Designing a minibinder against the ribonuclease P protein component

The binder covers two neighbouring stretches of the ribonuclease P protein component from Stackebrandtia. One is the basic end of a helix and the strand after it. The other runs from a strand into a loop that displays a phenylalanine and two prolines.

Target sequence: MLPAAARVRRSSEFAAVLKRGHRARRGSVVVHAGRRFPPGEAGARVGFIVSKAVGSAVTRNLVKRRLRGVAASHRENWPTDTDIVIRALPEAATTNFHRLEADVTGALTTILRRYS

Starting binder, 94 residues: SKKKFLKKLRVNAKTAYDYLMKNVSKKDPNYKEIKKQAKALIKAAKNFEKDGDIYLARSEVYDAGAKIYAKLDDAKKKVFKELMREFLYSNPDD

A model of the two together, with the target as the first chain:
């Protein structure tokens, strides 16, 4: 489980990443990432958007739990000072954990090339 | 649109430059470096006008802003942080 400090929680913070961040799609996800100003403030933070188009409340909760698992496994390797929002597409409802993991990490790798 | 983003870059760069030149003493040992980086904020708008690369412009603004921020006292850091967040977070795009 991700600690509270590792989550994007405020709607204004979500909006900043969605509005200003870089975006990439892979398979069943769209990933947004943006750097926080100033640098050196905190590690990566992760937020999740699972819309009603993904499915029932049970299905959406399962997808969200899987995405949290991906983030928990990988967040330490993600850049500090970065907010990351992972949006599940409807295909995530039928996407197994390992494919979801590859989709998230692949999309984020594409975005992070823009920082360099 | 490109025109709207350029207008915002220019306004935000001028606002940040004017704040720094008014509030950082010329006797501050970091004055010269802060002025250099404040000019780099303005230069980012000029570079964007030439090449239209929004991501490069944001990177140039971020890098110059980070160098300035590291040199400011706590009171000026609070003000400058908000100026930079307006510069970096507002707006987009298209």
């Amino acid at each position: 489980m991700l600690p509270a400090a590792a989550r994007v929680r405020r709607s204004s913070e979500f909006a900043a990443v969605l509005k200003r961040g870089h975006r990439a799609r892979r398979g069943s996800v769209v990933v947004h990432a943006g750097r926080r100003f100033p640098p050196g403030e905190a590690g990566a933070r992760v937020g999740f958007i699972v819309s009603k188009a993904v499915g029932s409340a049970v299905t959406r909760n399962l997808v969200k739990r899987r995405l949290r698992g991906v983030a928990a496994s990988h967040r330490e390797n993600w850049p500090t000072d970065t907010d990351i929002v992972i949006r599940a597409l409807p295909e995530a409802a039928t996407t197994n954990f390992h494919r979801l993991e590859a989709d998230v990490t692949g999309a984020l790798t594409t975005i992070l090339r823009r920082y360099s | 649109s490109k025109k709207k983003f350029l207008k915002k870059l220019r306004v935000n760069a001028k606002t940040a430059y004017d704040y720094l030149m008014k509030n950082v003493s010329k006797k501050d040992p970091n004055y010269k470096e802060i002025k250099k980086q404040a000019k780099a904020l303005i230069k980012a708008a000029k570079n964007f006008e030439k090449d239209g690369d929004i991501y490069l412009a944001r990177s140039e603004v971020y890098d110059a802003g980070a160098k300035i921020y590291a040199k400011l006292d706590d009171a000026k850091k609070k003000v400058f942080k908000e100026l930079m967040r307006e510069f970096l977070y507002s707006n987009p795009d298209d």

At the outset, binder helix 3 places Tyr55 against target His22 and Arg58 against target Arg20. Binder Tyr62, Ala66 and Tyr69, together with Lys81, Met84 and Leu88 of helix 4, gather around the target segment from Arg35 to Pro39.

Every structure and outcome here comes from computational prediction, and none from a binding experiment. Each design is made from, and compared with, the parent sequence, meaning the best one so far.

1. Tyr62→Phe + Lys81→Trp is predicted to impair binding severely. In the parent, binder Tyr62 lies across target Arg35, Arg36, Phe37 and Pro39 and hydrogen-bonds to the Arg36 backbone, while binder Lys81 rests against target Pro38. Phenylalanine keeps the ring but lacks the hydroxyl, and tryptophan adds bulk beside the loop. No reliable complex emerges, and either mutation could be responsible.

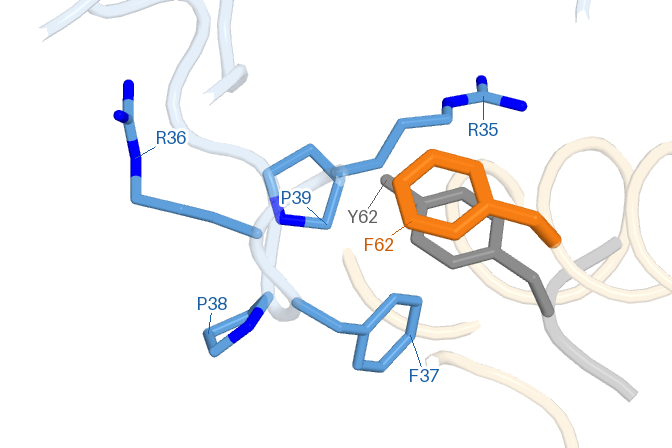
Binder Tyr62→Phe, with the old side chain in gray, the new one in orange and target Arg35 to Pro39 in blue. The close-ups each come from a single predicted structure, whose polar contacts are dashed; some don't hold up in repeat predictions, and the text doesn't count them.

2. With Asp51→Thr + Tyr55→Ser + Phe87→Ile + Tyr89→Lys, predicted binding is improved. Binder Tyr89 touches target Ala16 and hydrogen-bonds to the Phe37 backbone, whereas its lysine replacement lies against target Arg20. Binder Ser55 only grazes target His22 and Arg114, and positions 51 and 87 make no lasting target contact before or after. The two tyrosines thus appear dispensable, though the contacts do not explain the gain. All four mutations enter the parent sequence.

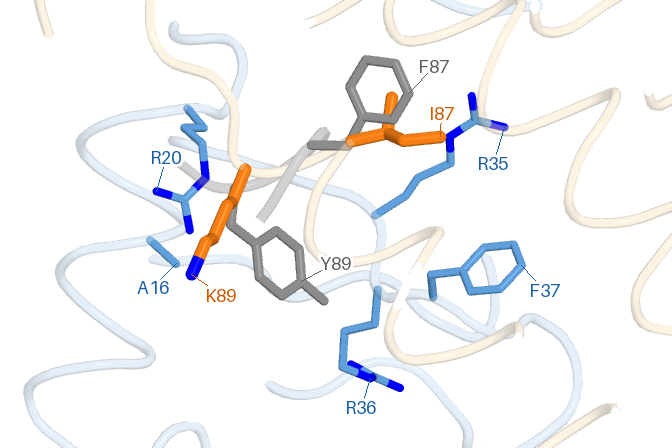
Binder Tyr89→Lys + Phe87→Ile, shown with target Ala16, Arg20 and Arg35 to Phe37.

3. Arg58→Leu reduces predicted binding, so the parent stays. Binder Arg58 in helix 3 lies against target Arg20, which the shorter leucine scarcely reaches. Arginines can stack despite their like charges, so the cost may come from losing this contact with nothing to replace it.

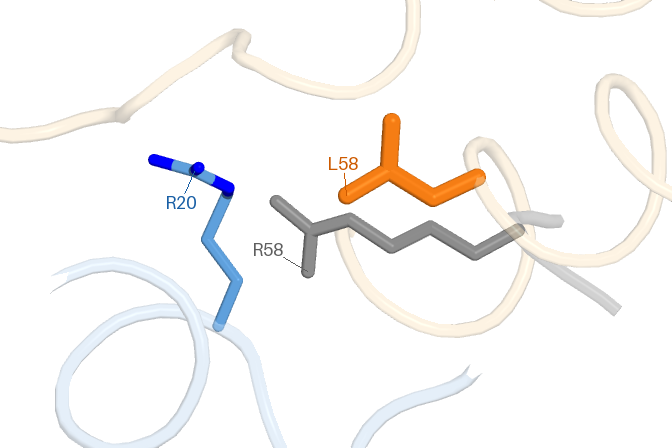
Binder Arg58→Leu beside target Arg20.

4. For Tyr62→Gly + Tyr69→Val + Phe80→Arg + Lys81→Phe, predicted binding is greatly reduced. All four binder positions face the target loop: Tyr62 covers Arg35 to Phe37, Tyr69 meets Phe37 and Pro38, Phe80 brushes Phe37, and Lys81 touches Pro38. The mutant cannot be placed reliably. Stripping out these aromatic rings probably dismantles the surface that receives the loop, and glycine may also weaken helix 3.

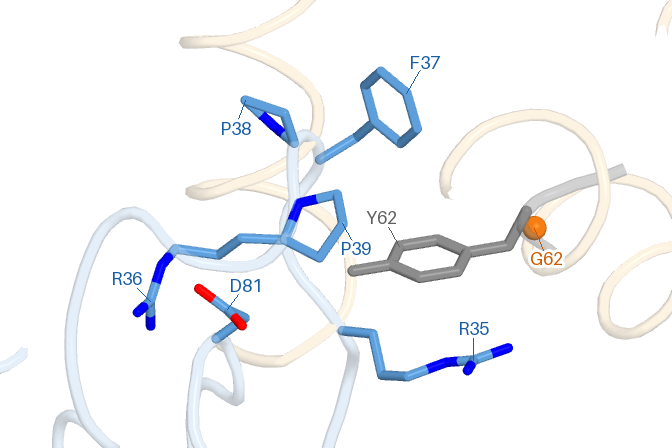
Binder Tyr62→Gly overlaid on the parent's pose, with target Arg35 to Pro39 and Asp81.

5. Ser55→Phe + Ala66→Phe + Met84→Phe + Lys89→Pro is predicted to impair binding strongly. In the parent, binder Ser55 sits near target His22, Ala66 against target Pro39, Met84 against target Phe37 and Lys89 against target Arg20. The new rings may crowd these sites, and proline, lacking a backbone NH, can disturb helix 4. Without a dependable model of the complex, these causes cannot be separated.

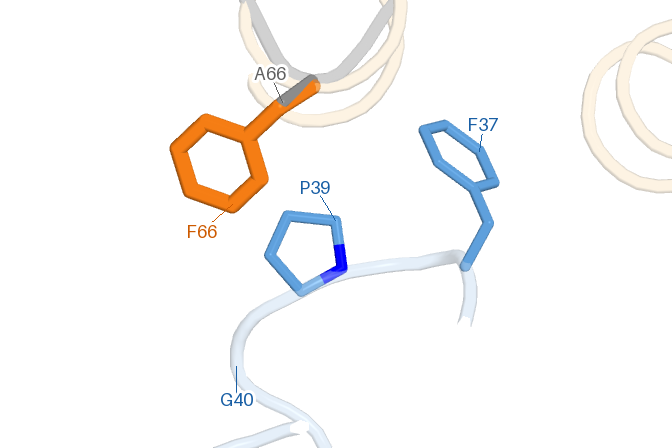
Binder Ala66→Phe overlaid on the parent's pose, near target Phe37, Pro39 and Gly40.

6. Gly65→Gln + Ala66→Ile sharply reduces predicted binding. These small neighbours in binder helix 3 face the target loop, Gly65 just reaching Phe37 and Ala66 meeting Pro39. The mutant has no convincing bound arrangement. A reasonable inference is that small residues leave room for the loop to approach the helix, and larger ones fill that space.

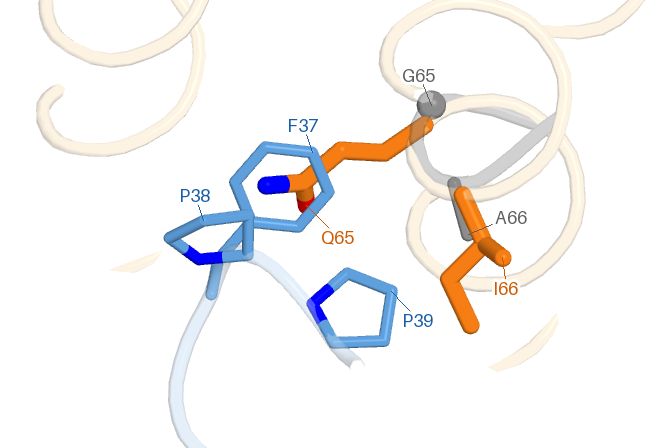
Binder Gly65→Gln + Ala66→Ile superimposed on the parent's pose, with target Phe37 to Pro39.

7. With Ser55→Pro + Met84→Ile + Arg85→Asn + Lys89→Arg, predicted binding is greatly reduced. In the parent, binder Met84 touches target Phe37 and binder Arg85 hydrogen-bonds to its backbone, while positions 55 and 89 lie by target His22 and Arg20. The new contacts are uncertain. Asparagine may be too short for the hydrogen bond, branched isoleucine may fit less readily than flexible methionine, and proline may alter the start of helix 3.

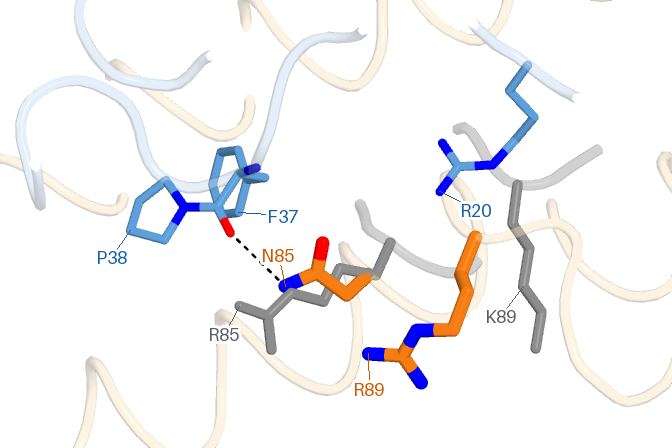
Binder Arg85→Asn + Lys89→Arg, with target Arg20, Phe37 and Pro38.

8. Arg58→Gly + Tyr69→Gln is predicted to impair binding heavily. The mutations remove the side chain that meets target Arg20 and the ring that meets target Phe37 and Pro38, and no trustworthy complex results. Weakening both stretches of the interface at once is a plausible cause, although each mutation's share is unknown.

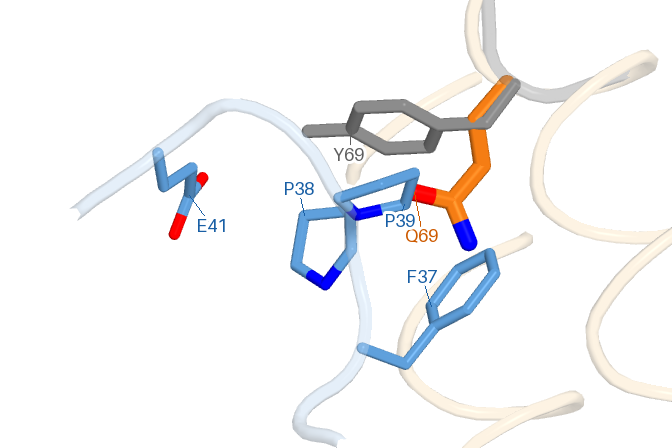
Binder Tyr69→Gln overlaid on the parent's pose, with target Phe37 to Pro39 and Glu41.

9. Tyr62→Arg alone greatly reduces predicted binding. The parent's tyrosine spans target Arg35 to Phe37 and bonds to the Arg36 backbone, whereas the arginine mutant finds no well-defined position. Arginine can donate hydrogen bonds, but it lacks the aromatic ring and brings positive charge next to two target arginines. Both differences probably count against it.

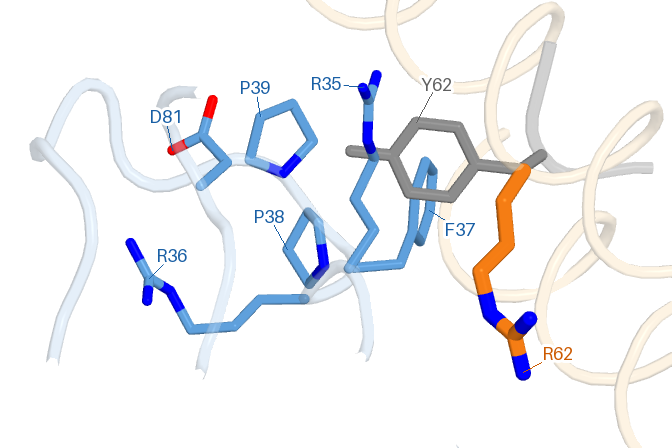
Binder Tyr62→Arg, with target Arg35 to Pro39 and Asp81.

10. For Tyr69→Glu + Arg85→Glu + Leu88→Ile + Lys89→Gln, predicted binding is severely reduced. Binder Tyr69, Arg85 and Leu88 all engage target Phe37 in the parent, and Lys89 meets target Arg20. The mutant's placement is unreliable, so only chemistry suggests reasons. Glutamate is costly to bury against a nonpolar ring, and its charged side chain cannot donate a hydrogen bond as arginine does.

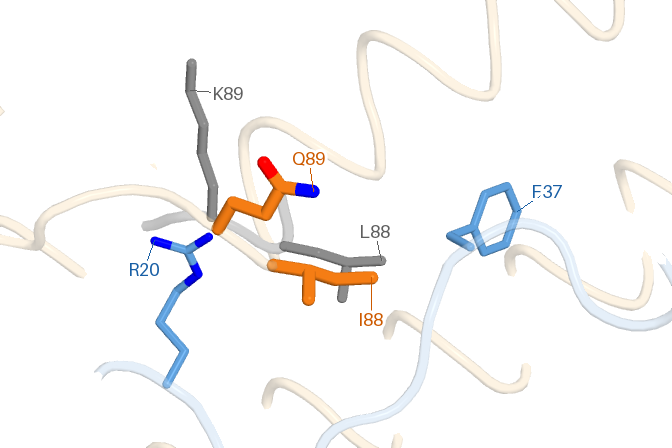
Binder Leu88→Ile + Lys89→Gln superimposed on the parent's pose, with target Arg20 and Phe37.

11. Arg58→Lys + Tyr62→Phe + Gly65→Asn + Tyr69→Met is predicted to impair binding greatly, leaving no credible complex. Even conservative exchanges alter chemistry: lysine lacks the flat guanidinium group available to meet target Arg20, and phenylalanine has no hydroxyl to offer the target Arg36 backbone. The other two mutations reshape the surface around target Phe37. Both designs carrying Phe62 fare badly, but neither isolates it.

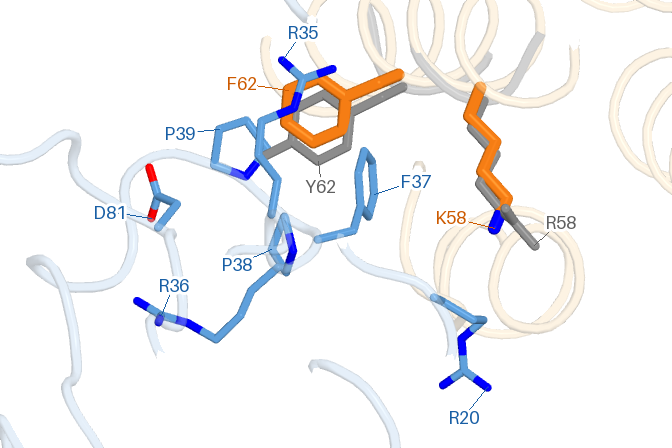
Binder Arg58→Lys + Tyr62→Phe overlaid on the parent's pose, with target Arg20 and Arg35 to Pro39.

12. With Tyr62→Ile + Asp63→Ser + Ala66→Lys + Arg85→Glu, predicted binding is sharply reduced. Besides removing the Tyr62 ring, this design gives up the charge behind binder Asp63's salt bridge to target Arg35. It also puts a long side chain by target Pro39 and removes the arginine that bonds to the target Phe37 backbone. No bound arrangement is clear, and any of these changes may contribute.

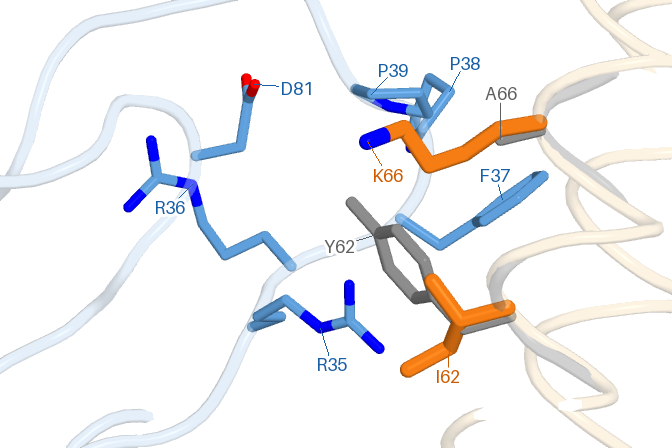
Binder Tyr62→Ile + Ala66→Lys overlaid on the parent's pose, with target Arg35 to Pro39.

13. Ser59→Asp is predicted to improve binding. The serine in binder helix 3 only skims target Arg35 and Tyr115. Aspartate forms a salt bridge with Arg35 and a hydrogen bond with target His22. The gain probably comes from putting a carboxylate where a positive charge and a hydrogen-bond partner are both within reach. Asp59 joins the parent sequence.

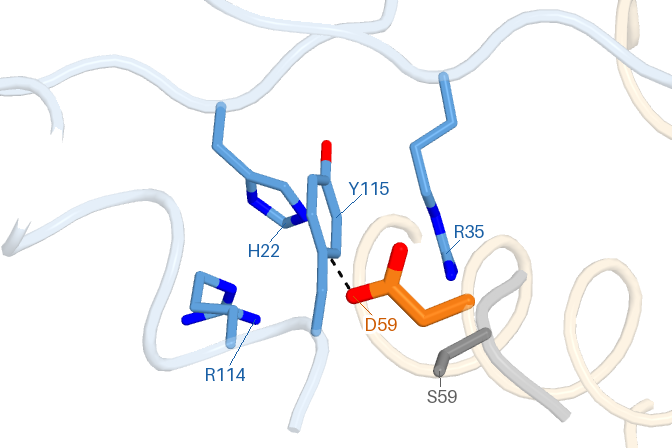
Binder Ser59→Asp, with target His22, Arg35, Arg114 and Tyr115.

14. With Arg58→Ser + Leu83→Lys, predicted binding is improved, and both mutations are carried forward. Binder Ser58 keeps little contact with target Arg20, and position 83 has no persistent target contact in either form. However, binder Ile54 now lies against Arg20, and binder Ser55 hydrogen-bonds to the backbone of target Arg20 and Gly21. A small residue at 58 may let this end of helix 3 settle closer, as leucine in design 3 perhaps could not. That remains an inference, since the parents differ and Lys83 may contribute.

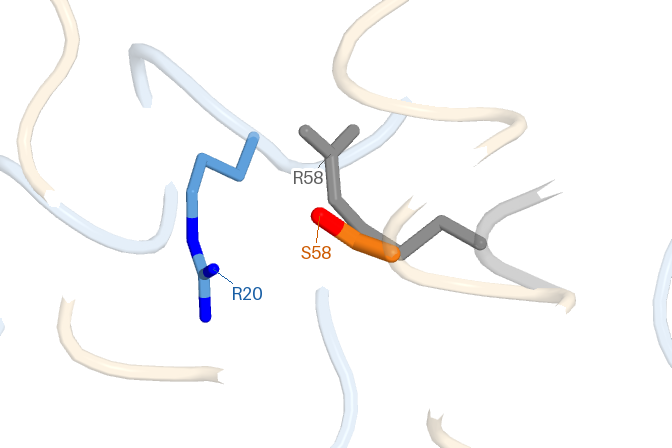
Binder Arg58→Ser beside target Arg20.

15. Ala66→Pro greatly reduces predicted binding. Binder Ala66 meets target Pro39, but the proline meets target Phe37 instead, and the binder sits differently on the target. Proline within helix 3 probably distorts the backbone that positions binder Tyr62 and Tyr69.

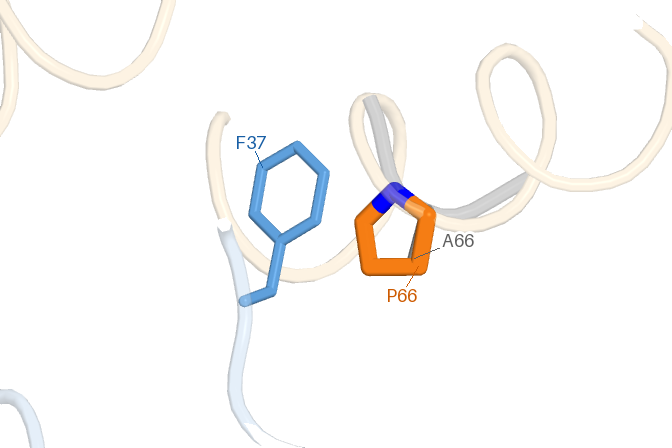
Binder Ala66→Pro near target Phe37, with the parent binder overlaid on the new pose.

16. Ile54→Asp + Arg85→Ser is predicted to impair binding severely. Binder Asp54 still touches target Arg20 and adds a salt bridge to target Lys19, and binder Phe80 gains contact with target Phe37. Ser85, however, loses both the hydrogen bond to the Phe37 backbone and the salt bridge to target Glu41. Those losses may outweigh the gains, though neither mutation is tested alone. A new salt bridge does not guarantee a better design.

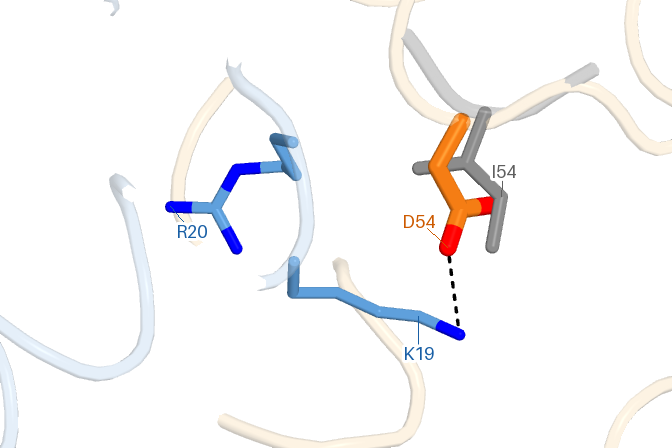
Binder Ile54→Asp, with target Lys19 and Arg20.

17. For Tyr62→Leu, predicted binding is reduced. Leucine keeps contact with target Arg35 and Phe37 but loses Arg36, including the backbone hydrogen bond, and Pro39. The effects reach binder helix 4: Phe80 gains contact with target Phe37, but Lys81 and Arg85 lose their salt bridges to target Glu41, and Arg85 loses its backbone bond. A nonpolar side chain seems to do only part of the tyrosine's job, which may include holding the loop in place for other residues.

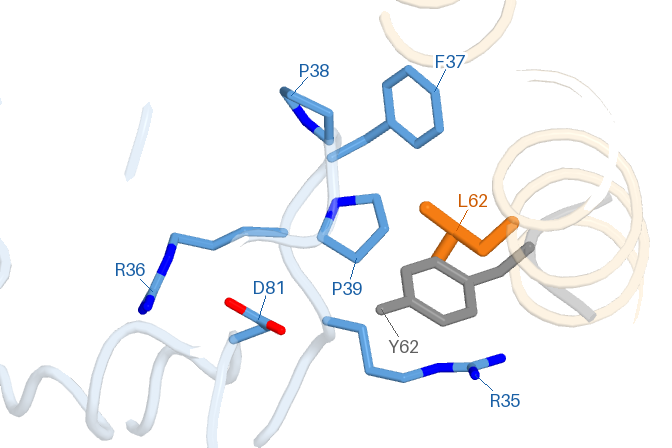
Binder Tyr62→Leu, with target Arg35 to Pro39 and Asp81.

Design 14 is the best overall, with a confidently modelled interface and predicted binding greatly improved over the start. It carries Asp51→Thr + Tyr55→Ser + Arg58→Ser + Ser59→Asp + Leu83→Lys + Phe87→Ile + Tyr89→Lys.

Final binder: SKKKFLKKLRVNAKTAYDYLMKNVSKKDPNYKEIKKQAKALIKAAKNFEKTGDISLASDEVYDAGAKIYAKLDDAKKKVFKEKMREILKSNPDD

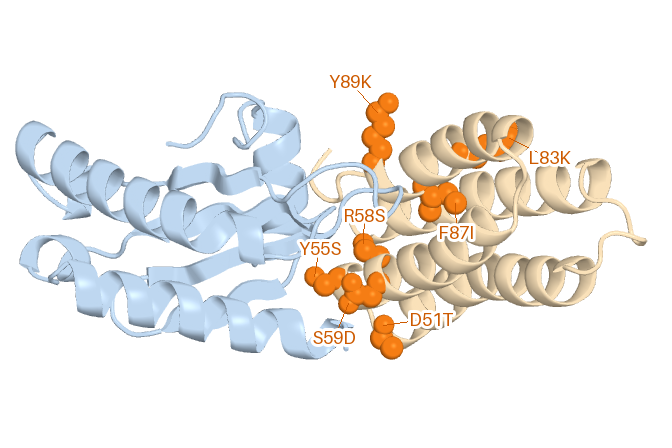
The final complex, with the target in pale blue, the binder in pale orange and side chains that differ from the start as orange spheres.

The predictions favor a binder that cradles the target's Phe37 to Pro39 loop. Tyrosine at binder position 62 has the clearest support, supplying both a broad ring and a hydrogen bond to the target backbone. Binder Tyr69, Met84 and Leu88 complete the nonpolar surface, and small Gly65 and Ala66 appear to leave room for the loop, although that evidence comes mostly from combined mutations.

Around this core, the predictions favor matched charges: acidic binder residues at 59 and 63 for target Arg35, with Asp59 also reaching His22, and long basic ones at 81 and 85 for target Glu41. Near target Arg20 and Gly21, the favored arrangement has nonpolar Ile54 with small polar Ser55 and Ser58, while binder Asp93 pairs with target Lys19. The predictions argue against replacing Tyr62, placing proline at 66 or using leucine at 58 and, less directly, against adding bulk at 65 and 66 or giving up Tyr69 or Arg85.